An antibody Fv against a Bacteroidota antibiotic biosynthesis monooxygenase

The surface covered by this antibody Fv was a largely helical patch, with an adjoining loop and strand, on an antibiotic biosynthesis monooxygenase from Bacteroidota. It mixed charged side chains with prolines, alanines and larger hydrophobic residues. All structures and binding outcomes here were computed predictions, not measurements.

Target sequence: MLIRIVRMTFVAEQVPAFLELFRQSEHRIRQQPGCRHLELWQDADNPATYCTHSHWDDAAALDAYRKSALFGEVWPATKRLFAAPPVAFSVTQVL

Starting Fv: VH: EVQLVQSGAEVKKPGESLKISCKGSGYDFAKSGIGWVRQMPGKGLEWMGDIFLKFSLTYYSEKFKVQVTISADKSISTAYLQWSSLKASDTAMYYCARYSTVLGYYMDYWGQGTLVTVSS VL: DIVMTQTPLSLSVTPGQPASISCRSSQSVVLNDLGNNLHWYLQKPGQSPQLLIYEISNRYEGVPDRFSGSGSGTDFTLKISRVEAEDVGVYYCMQDVQATITFGQGTKVEIK

Predicted starting complex, target first:
């Protein structure tokens, strides 16, 4: 099980556009092969900063998603809303 | 196959309006974004902005933000670039390009370009 | 905006010889495995730009294997192992790491 965190900071005025984009896309992301979980988190102190929290069977499943037509539809549109470059990393559960 | 066909060359005077078009075929137009790129005579490529129809989102380069309007009509698979008042400095080649929905990477298919000449 | 600086701006190459083009970004365009937001385009004389290399090192469909891309962080290179007559044109790097897309100034490649 691979756990993926992506932290995104948006232009404040573009937060509603991001939330709508995510709402339209989240079901299809959950249906990707090897996707086992997807949540959206908001930073407690910065209302323009959001994290996706997702679970994937392995790194190959995540890589296939990043190369999918769905990712090509969603990610370029999302990138136009960023106030700063996003931060992303993958972890595995230890305990 | 995927094609982007742009409207024909334009010769205009300063102060006139203009709307040029980019018609996509061979793919699901509504699922992809369309970007616009300017190339001034003898110069490089400049991204102007784009539109993502599925999400009803339009983005502009700060340089072009107040100079042009980007729009689309998905019922006829067509994107538009529009000026309300042309300047001589708008003389350039204008390309449209689609954003890939297969590989997730930018501008995989380009239109043939629309040459806009603005002279008095 | 992220400034993309290409060197050289012009390159004259004997057919069959290698060519190398550098692109430097004013800040990192690499986001680990979230995206290598550096791409290369070729504009042949009288033609529209065409995608050559996406995400630093991946050749687009139909691009010959004599083209290769490499780099990390802010420093990227496009190499042509053996320049052919059809490779003439202007090469652009491009970044899309955040809202504004920017291109390098272009590198004109000619046959000597």
């Amino acid at each position: 099980m691979l756990i993926r965190i992506v932290r995104m900071t948006f232009v404040a005025e573009q937060v509603p556009a991001f939330l709508e984009l995510f709402r339209q896309s989240e079901h299809r992301i959950r249906q990707q092969p090897g996707c086992r979980h997807l949540e959206l988190w908001q930073d407690a102190d910065n209302p323009a900063t959001y994290c996706t929290h997702s679970h994937w069977d392995d790194a190959a499943a995540l890589d296939a998603y990043r190369k999918s037509a769905l990712f090509g539809e969603v990610w370029p549109a999302t990138k136009r809303l960023f106030a700063a470059p996003p931060v992303a990393f993958s972890v595995t559960q230890v305990l | 196959e995927v094609q982007l066909v742009q409207s024909g060359a334009e010769v205009k005077k300063p102060g006139e309006s203009l709307k040029i078009s980019c018609k996509g075929s061979g793919y699901d137009f509504a699922k992809s974004g369309i970007g616009w790129v300017r190339q001034m005579p003898g110069k490089g490529l400049e991204w102007m902005g784009d539109i993502f129809l599925k999400f009803s989102l339009t983005y502009y380069s700060e340089k072009f933000k107040v100079q042009v309007t980007i729009s689309a009509d998905k019922s006829i698979s067509t994107a538009y670039l529009q000026w309300s008042s042309l300047k001589a400095s708008d003389t350039a080649m204008y390309y449209c390009a689609r954003y890939s929905t297969v590989l997730g990477y930018y501008m995989d298919y380009w239109g043939q370009g629309t040459l806009v000449t603005v002279s008095s | 905006d992220i400034v993309m600086t290409q060197t050289p701006l012009s390159l004259s190459v004997t057919p069959g010889q290698p060519a190398s083009i550098s692109c430097r970004s004013s800040q990192s365009v690499v986001l680990n495995d979230l995206g290598n937001n550096l791409h290369w385009y070729l504009q042949k004389p009288g033609q529209s730009p065409q995608l050559l290399i996406y995400e630093i090192s991946n050749r687009y469909e139909g691009v010959p294997d004599r083209f290769s891309g490499s780099g990390s962080g802010t420093d990227f290179t496009l190499k042509i192992s053996r320049v052919e007559a059809e490779d003439v044109g202007v090469y652009y790097c491009m970044q899309d790491v955040q809202a504004t897309i920017t291109f390098g100034q272009g590198t004109k490649v000619e046959i000597k």

Binder residues are marked HC for heavy chain or LC for light chain, and unmarked residues belong to the target. Numbering is sequential along each chain, not by an antibody scheme.

In the starting model, CDR-H2 lay against the helical stretch from E73 to R80, while the LC loops reached K79, P85, P86 and their neighbors. Each mutant was built on, and compared with, the best design so far, called the current lead.

Our calculations indicated that HC L57K disfavored complex formation. The leucine, in CDR-H2, had only grazed a hydrophobic patch of A17, L21, A77 and L81. The mutant could not be placed reliably on the target, so its contacts were unknown, but a charge beside such a nonpolar surface was a plausible cost. The starting design remained the current lead.

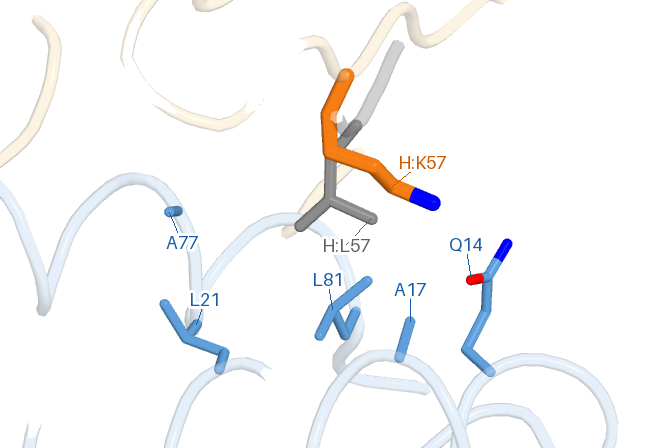
HC L57K is shown near A17, L21, A77 and L81, with the old side chain gray, the new one orange and target residues blue. In every panel, a dashed line is a polar contact in that particular model; some don't hold up in repeat predictions, and the text doesn't count them.

For the binder carrying LC A99S, predicted association was on par with the current lead. Alanine and serine at this CDR-L3 position both rested against R80 and made a backbone-to-backbone hydrogen bond with K79. Such a bond does not involve the side chain, which probably explained the tolerance. Alanine was retained.

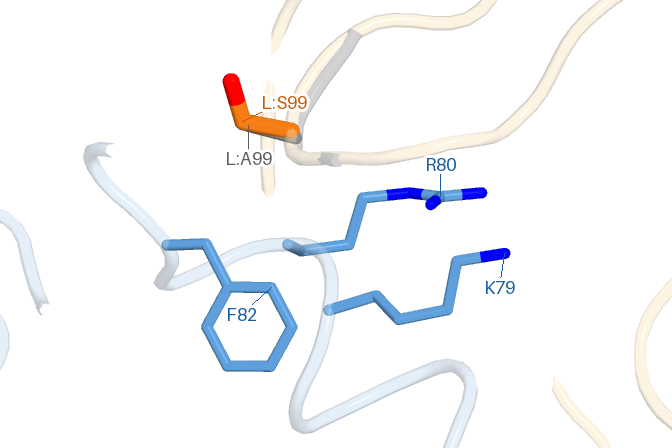
LC A99S is shown with target K79, R80 and F82.

As modelled, LC I101M was a non-event for binding. The CDR-L3 isoleucine had packed against R80, whereas the more flexible methionine only brushed it. The looser contact apparently cost little, and the mutation was not kept.

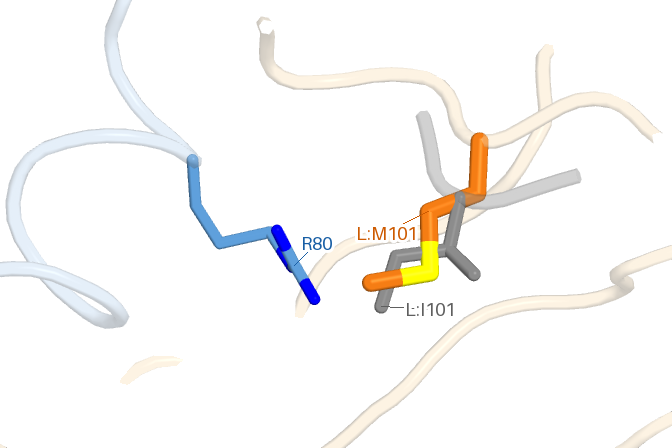
LC I101M is shown beside target R80.

Mutant HC Y105G behaved as an improved binder in the calculations. The CDR-H3 tyrosine had made no lasting target contact, and glycine only skimmed P76 and K79. Elsewhere, HC L103 came to rest on K67, and LC D33 lost its salt bridge to R66. Removing the ring, or freeing the backbone, may have let the loop settle more comfortably. This mutant became the current lead.

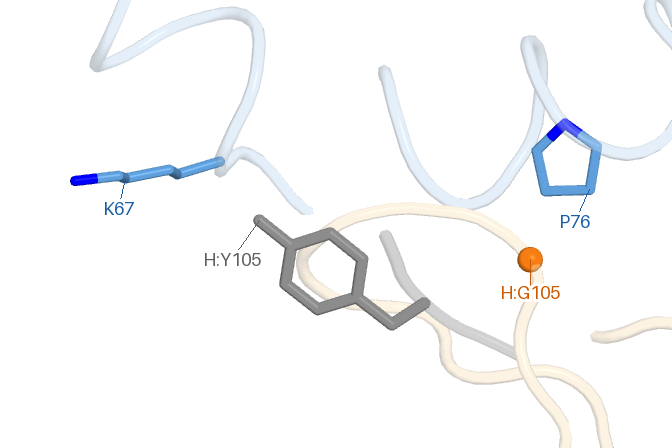
HC Y105G is shown with target K67 and P76.

LC L31F was predicted to be affinity-neutral. In CDR-L1, the leucine's contact with P86 gave way to a phenylalanine contact with P85, while LC L34 picked up V87. Trading one proline surface for its neighbor seemed an even exchange, and leucine stayed.

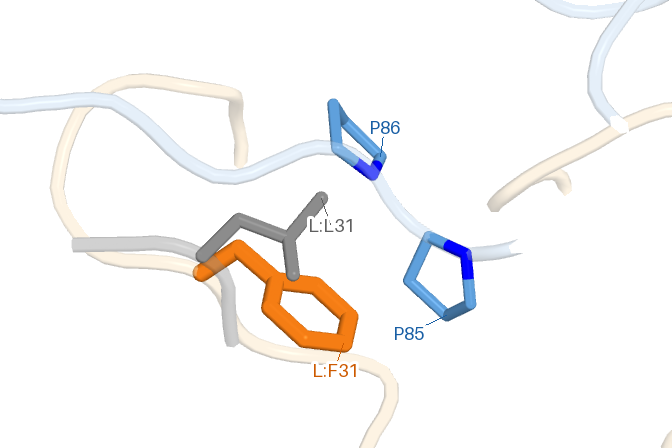
LC L31F is shown beside target P85 and P86.

For HC G104M, the computed binding call was unchanged relative to the current lead. This CDR-H3 glycine had lightly touched P76. Methionine packed against F71, but HC L103 lost its contact with K67, so gain and loss may have cancelled. The mutation was set aside.

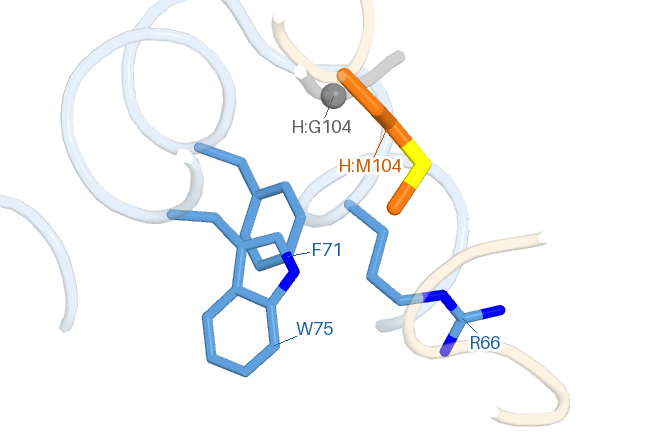
HC G104M is shown with target R66, F71 and W75.

The calculations indicated that HC F52V disfavored binding. The CDR-H2 phenylalanine had spanned P76, A77 and R80, while valine scarcely reached R80. The interface also rearranged: HC K31 and HC D50 lost their packing against E73 and R80, respectively, and HC Y59 met V11. A restored salt bridge from LC D33 to R66 did not rescue the mutant. The ring probably helped seat the HC on the helix, and it was retained.

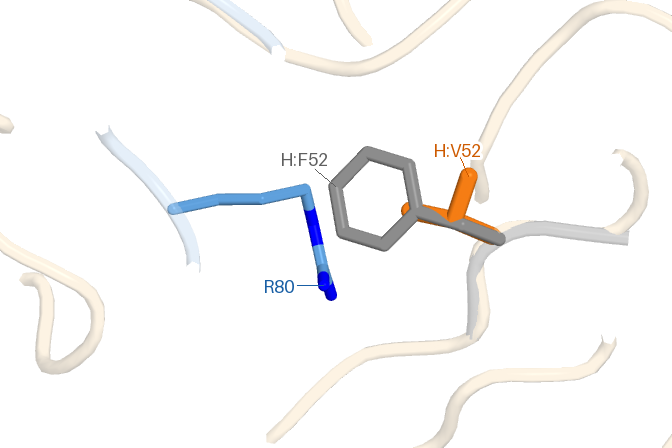
HC F52V is shown with target R80, the old binder laid onto the new pose.

With LC Q98F, predicted association was strongly favored over the current lead. Glutamine at this CDR-L3 position had contacted only P85, whereas phenylalanine lay along F82, A83, A84 and P85. That nonpolar target loop likely suited a broad hydrophobic ring much better than a polar amide. LC D33 also regained its salt bridge with R66, while LC A99 stopped packing against R80. The current lead now carried HC Y105G/LC Q98F.

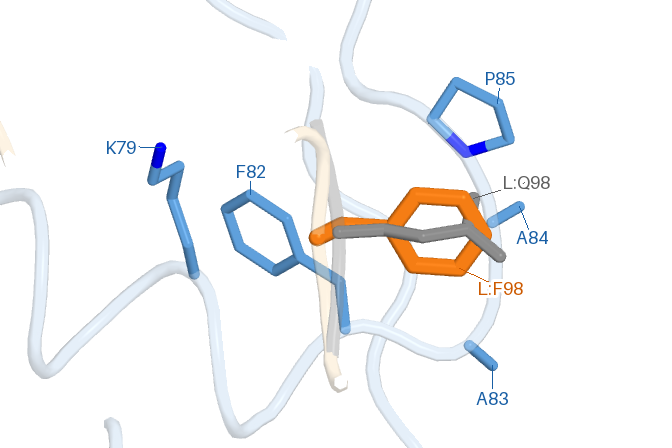
LC Q98F is shown with target K79, F82, A83, A84 and P85.

As modelled, HC F52I was a large loss for binding. It removed the ring that covered P76, A77 and R80, and no dependable bound arrangement emerged to show what isoleucine did instead. Together with the valine result, this suggested that hydrophobicity alone was insufficient, and that a beta-branched side chain could not supply the reach or flat face of phenylalanine. The mutant was dropped.

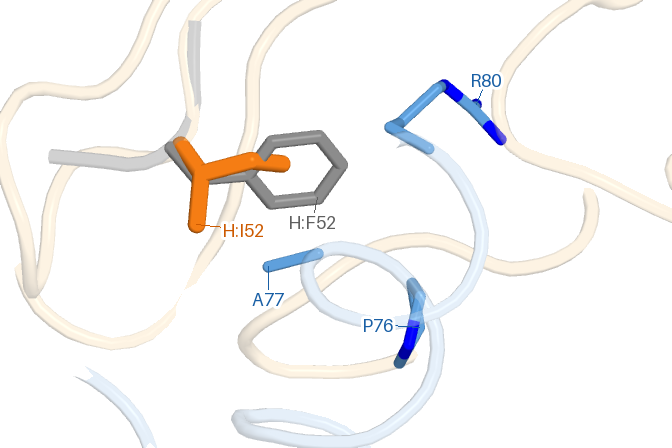
HC F52I is shown with target P76, A77 and R80, the mutant laid onto the earlier design's pose.

Mutant HC L103P was predicted to behave as an improved binder. The CDR-H3 leucine had leaned on K67, and proline made no persistent contact of its own. However, HC T101 now packed against G72 and E73, and HC V102 against A69, although the salt bridge from LC D33 to R66 disappeared again. Proline restricts the backbone and may have held its neighbors against the helix. The current lead became HC Y105G/HC L103P/LC Q98F.

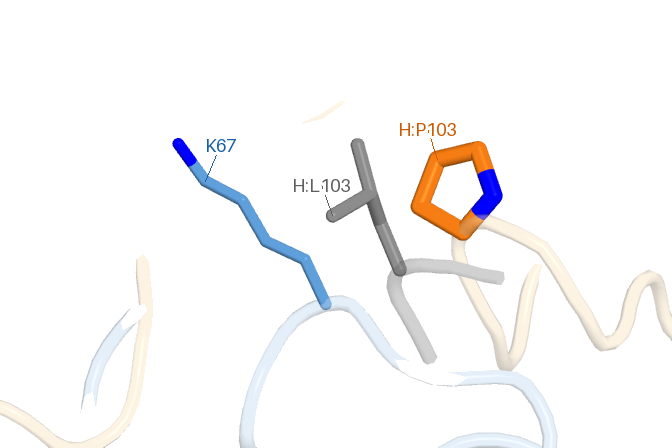
HC L103P is shown beside target K67.

The computed annotation for HC K54S was affinity-neutral. The CDR-H2 lysine had formed a salt bridge with E73 but also sat near the positive charge of R28. Serine hydrogen-bonded to E73 and packed against it, while HC K31 now approached R28 and HC T101 lost E73. Any relief from repulsion was perhaps offset by these losses and the new like-charge pairing. Lysine was kept.

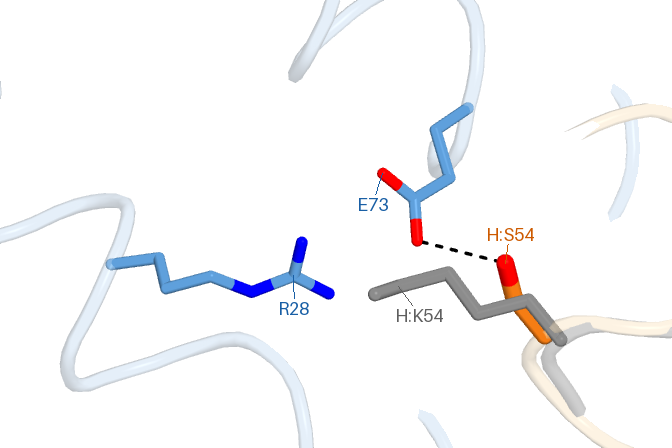
HC K54S is shown with target R28 and E73.

For LC Y60F, predicted binding was unchanged. Neither aromatic residue at this CDR-L2 position engaged the target consistently, so removing the hydroxyl presumably mattered little. Elsewhere, LC D33 exchanged a backbone hydrogen bond with R4 for packing and a salt bridge with R66. The current lead stood.

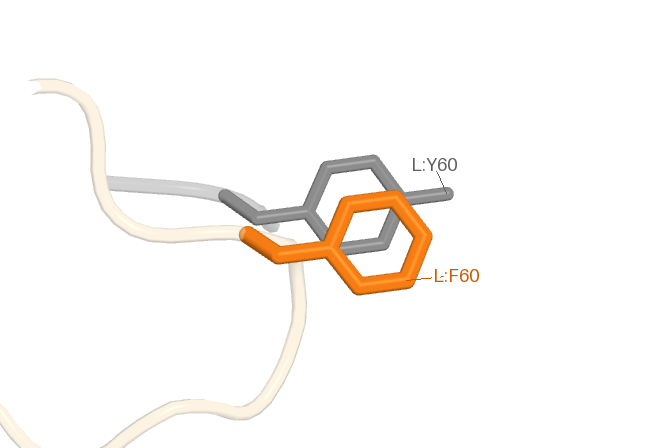
LC Y60F is shown with no target residue near enough to draw.

Our calculations indicated that HC Y99Q disfavored complex formation. The CDR-H3 tyrosine had hydrogen-bonded to R80, which glutamine only grazed. HC T101 also lost G72 and E73, and HC F55 lost Q24. Glutamine can form hydrogen bonds too, but probably lacked the reach and rigidity to hold this one and support the loop. Tyrosine stayed.

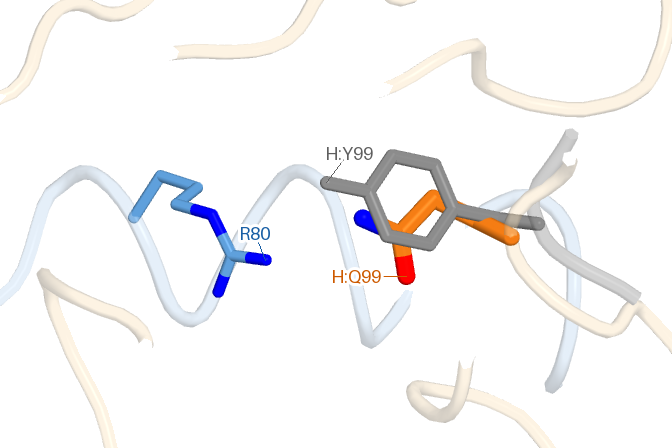
HC Y99Q is shown beside target R80.

For the binder carrying LC V97Y, modelled association was on par with the current lead. The CDR-L3 valine had made a glancing contact with K79, whereas tyrosine packed against P85. Meanwhile, LC F98 lost A83 and LC D33 lost its backbone hydrogen bond with R4. The adjacent rings may have competed for the same target loop, and the mutation was not carried forward.

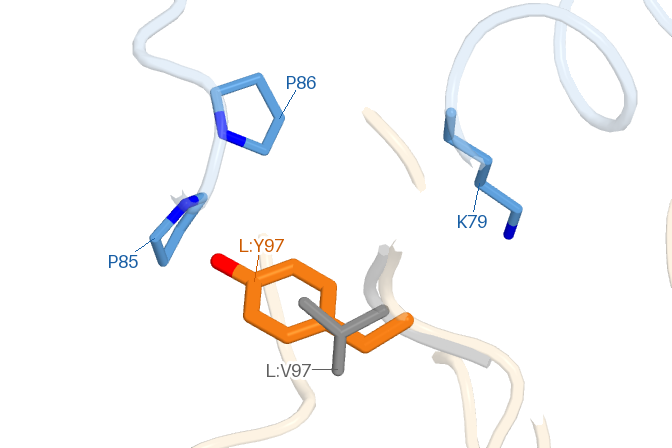
LC V97Y is shown with target K79, P85 and P86.

In the predictions, HC F55I was a loss for binding. The CDR-H2 phenylalanine had bridged L21 and Q24 on one helical stretch and E73, V74 and A77 on another. Isoleucine kept only L21. HC L57 gained packing against A77 and L81, but this apparently could not replace the broad coverage of the ring, which was retained.

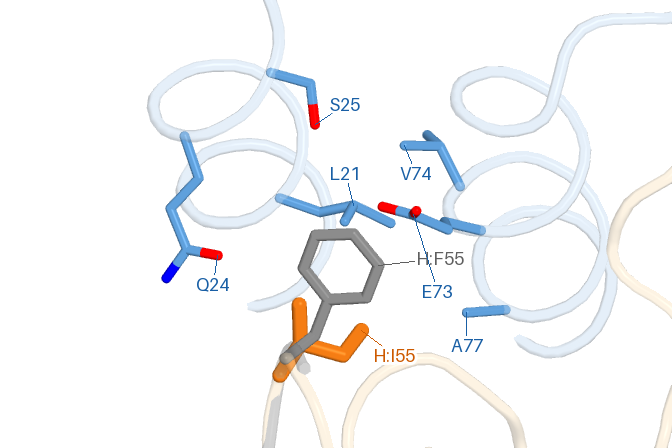
HC F55I is shown with target L21, Q24, E73, V74 and A77.

The best design overall was HC L103P/HC Y105G/LC Q98F. Its predicted binding was far better than that of the start, and its interface was modelled with confidence.

Final Fv: VH: EVQLVQSGAEVKKPGESLKISCKGSGYDFAKSGIGWVRQMPGKGLEWMGDIFLKFSLTYYSEKFKVQVTISADKSISTAYLQWSSLKASDTAMYYCARYSTVPGGYMDYWGQGTLVTVSS VL: DIVMTQTPLSLSVTPGQPASISCRSSQSVVLNDLGNNLHWYLQKPGQSPQLLIYEISNRYEGVPDRFSGSGSGTDFTLKISRVEAEDVGVYYCMQDVFATITFGQGTKVEIK

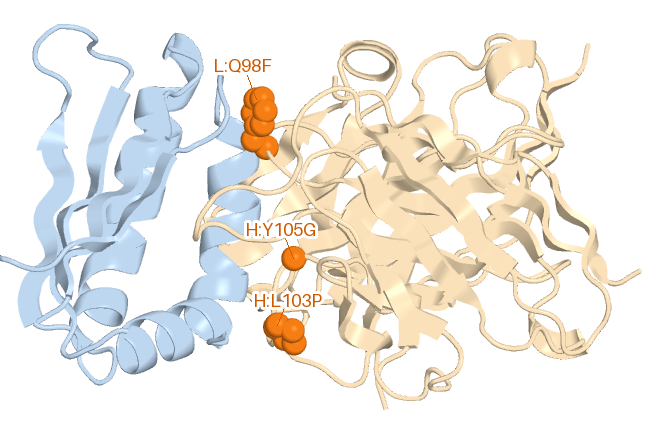
The whole final complex is shown with the target pale blue, the binder pale orange and side chains that differ from the start as orange spheres.

Taken together, the predictions favored aromatic rings on the target's nonpolar surfaces: HC F52 over P76 and A77, HC F55 between L21 and the E73 to A77 stretch, and LC F98 along F82 to P85. They also favored tyrosine at HC 99 as a hydrogen-bond partner for R80. The acidic HC D50 and LC D96 paired with R80 and K79, respectively, and LC L34 covered W75 and P86 to A88, although no mutant tested those binder positions.

In CDR-H3, the predictions favored proline at HC 103 and glycine at HC 105, probably for loop shape more than direct contact. Larger side chains that merely traded contacts brought no expected benefit, and the salt bridge to R66 did not track the outcomes. The changes to avoid, on this computed evidence, were beta-branched replacements for the CDR-H2 rings, glutamine at HC 99, and lysine at HC 57 beside the hydrophobic patch.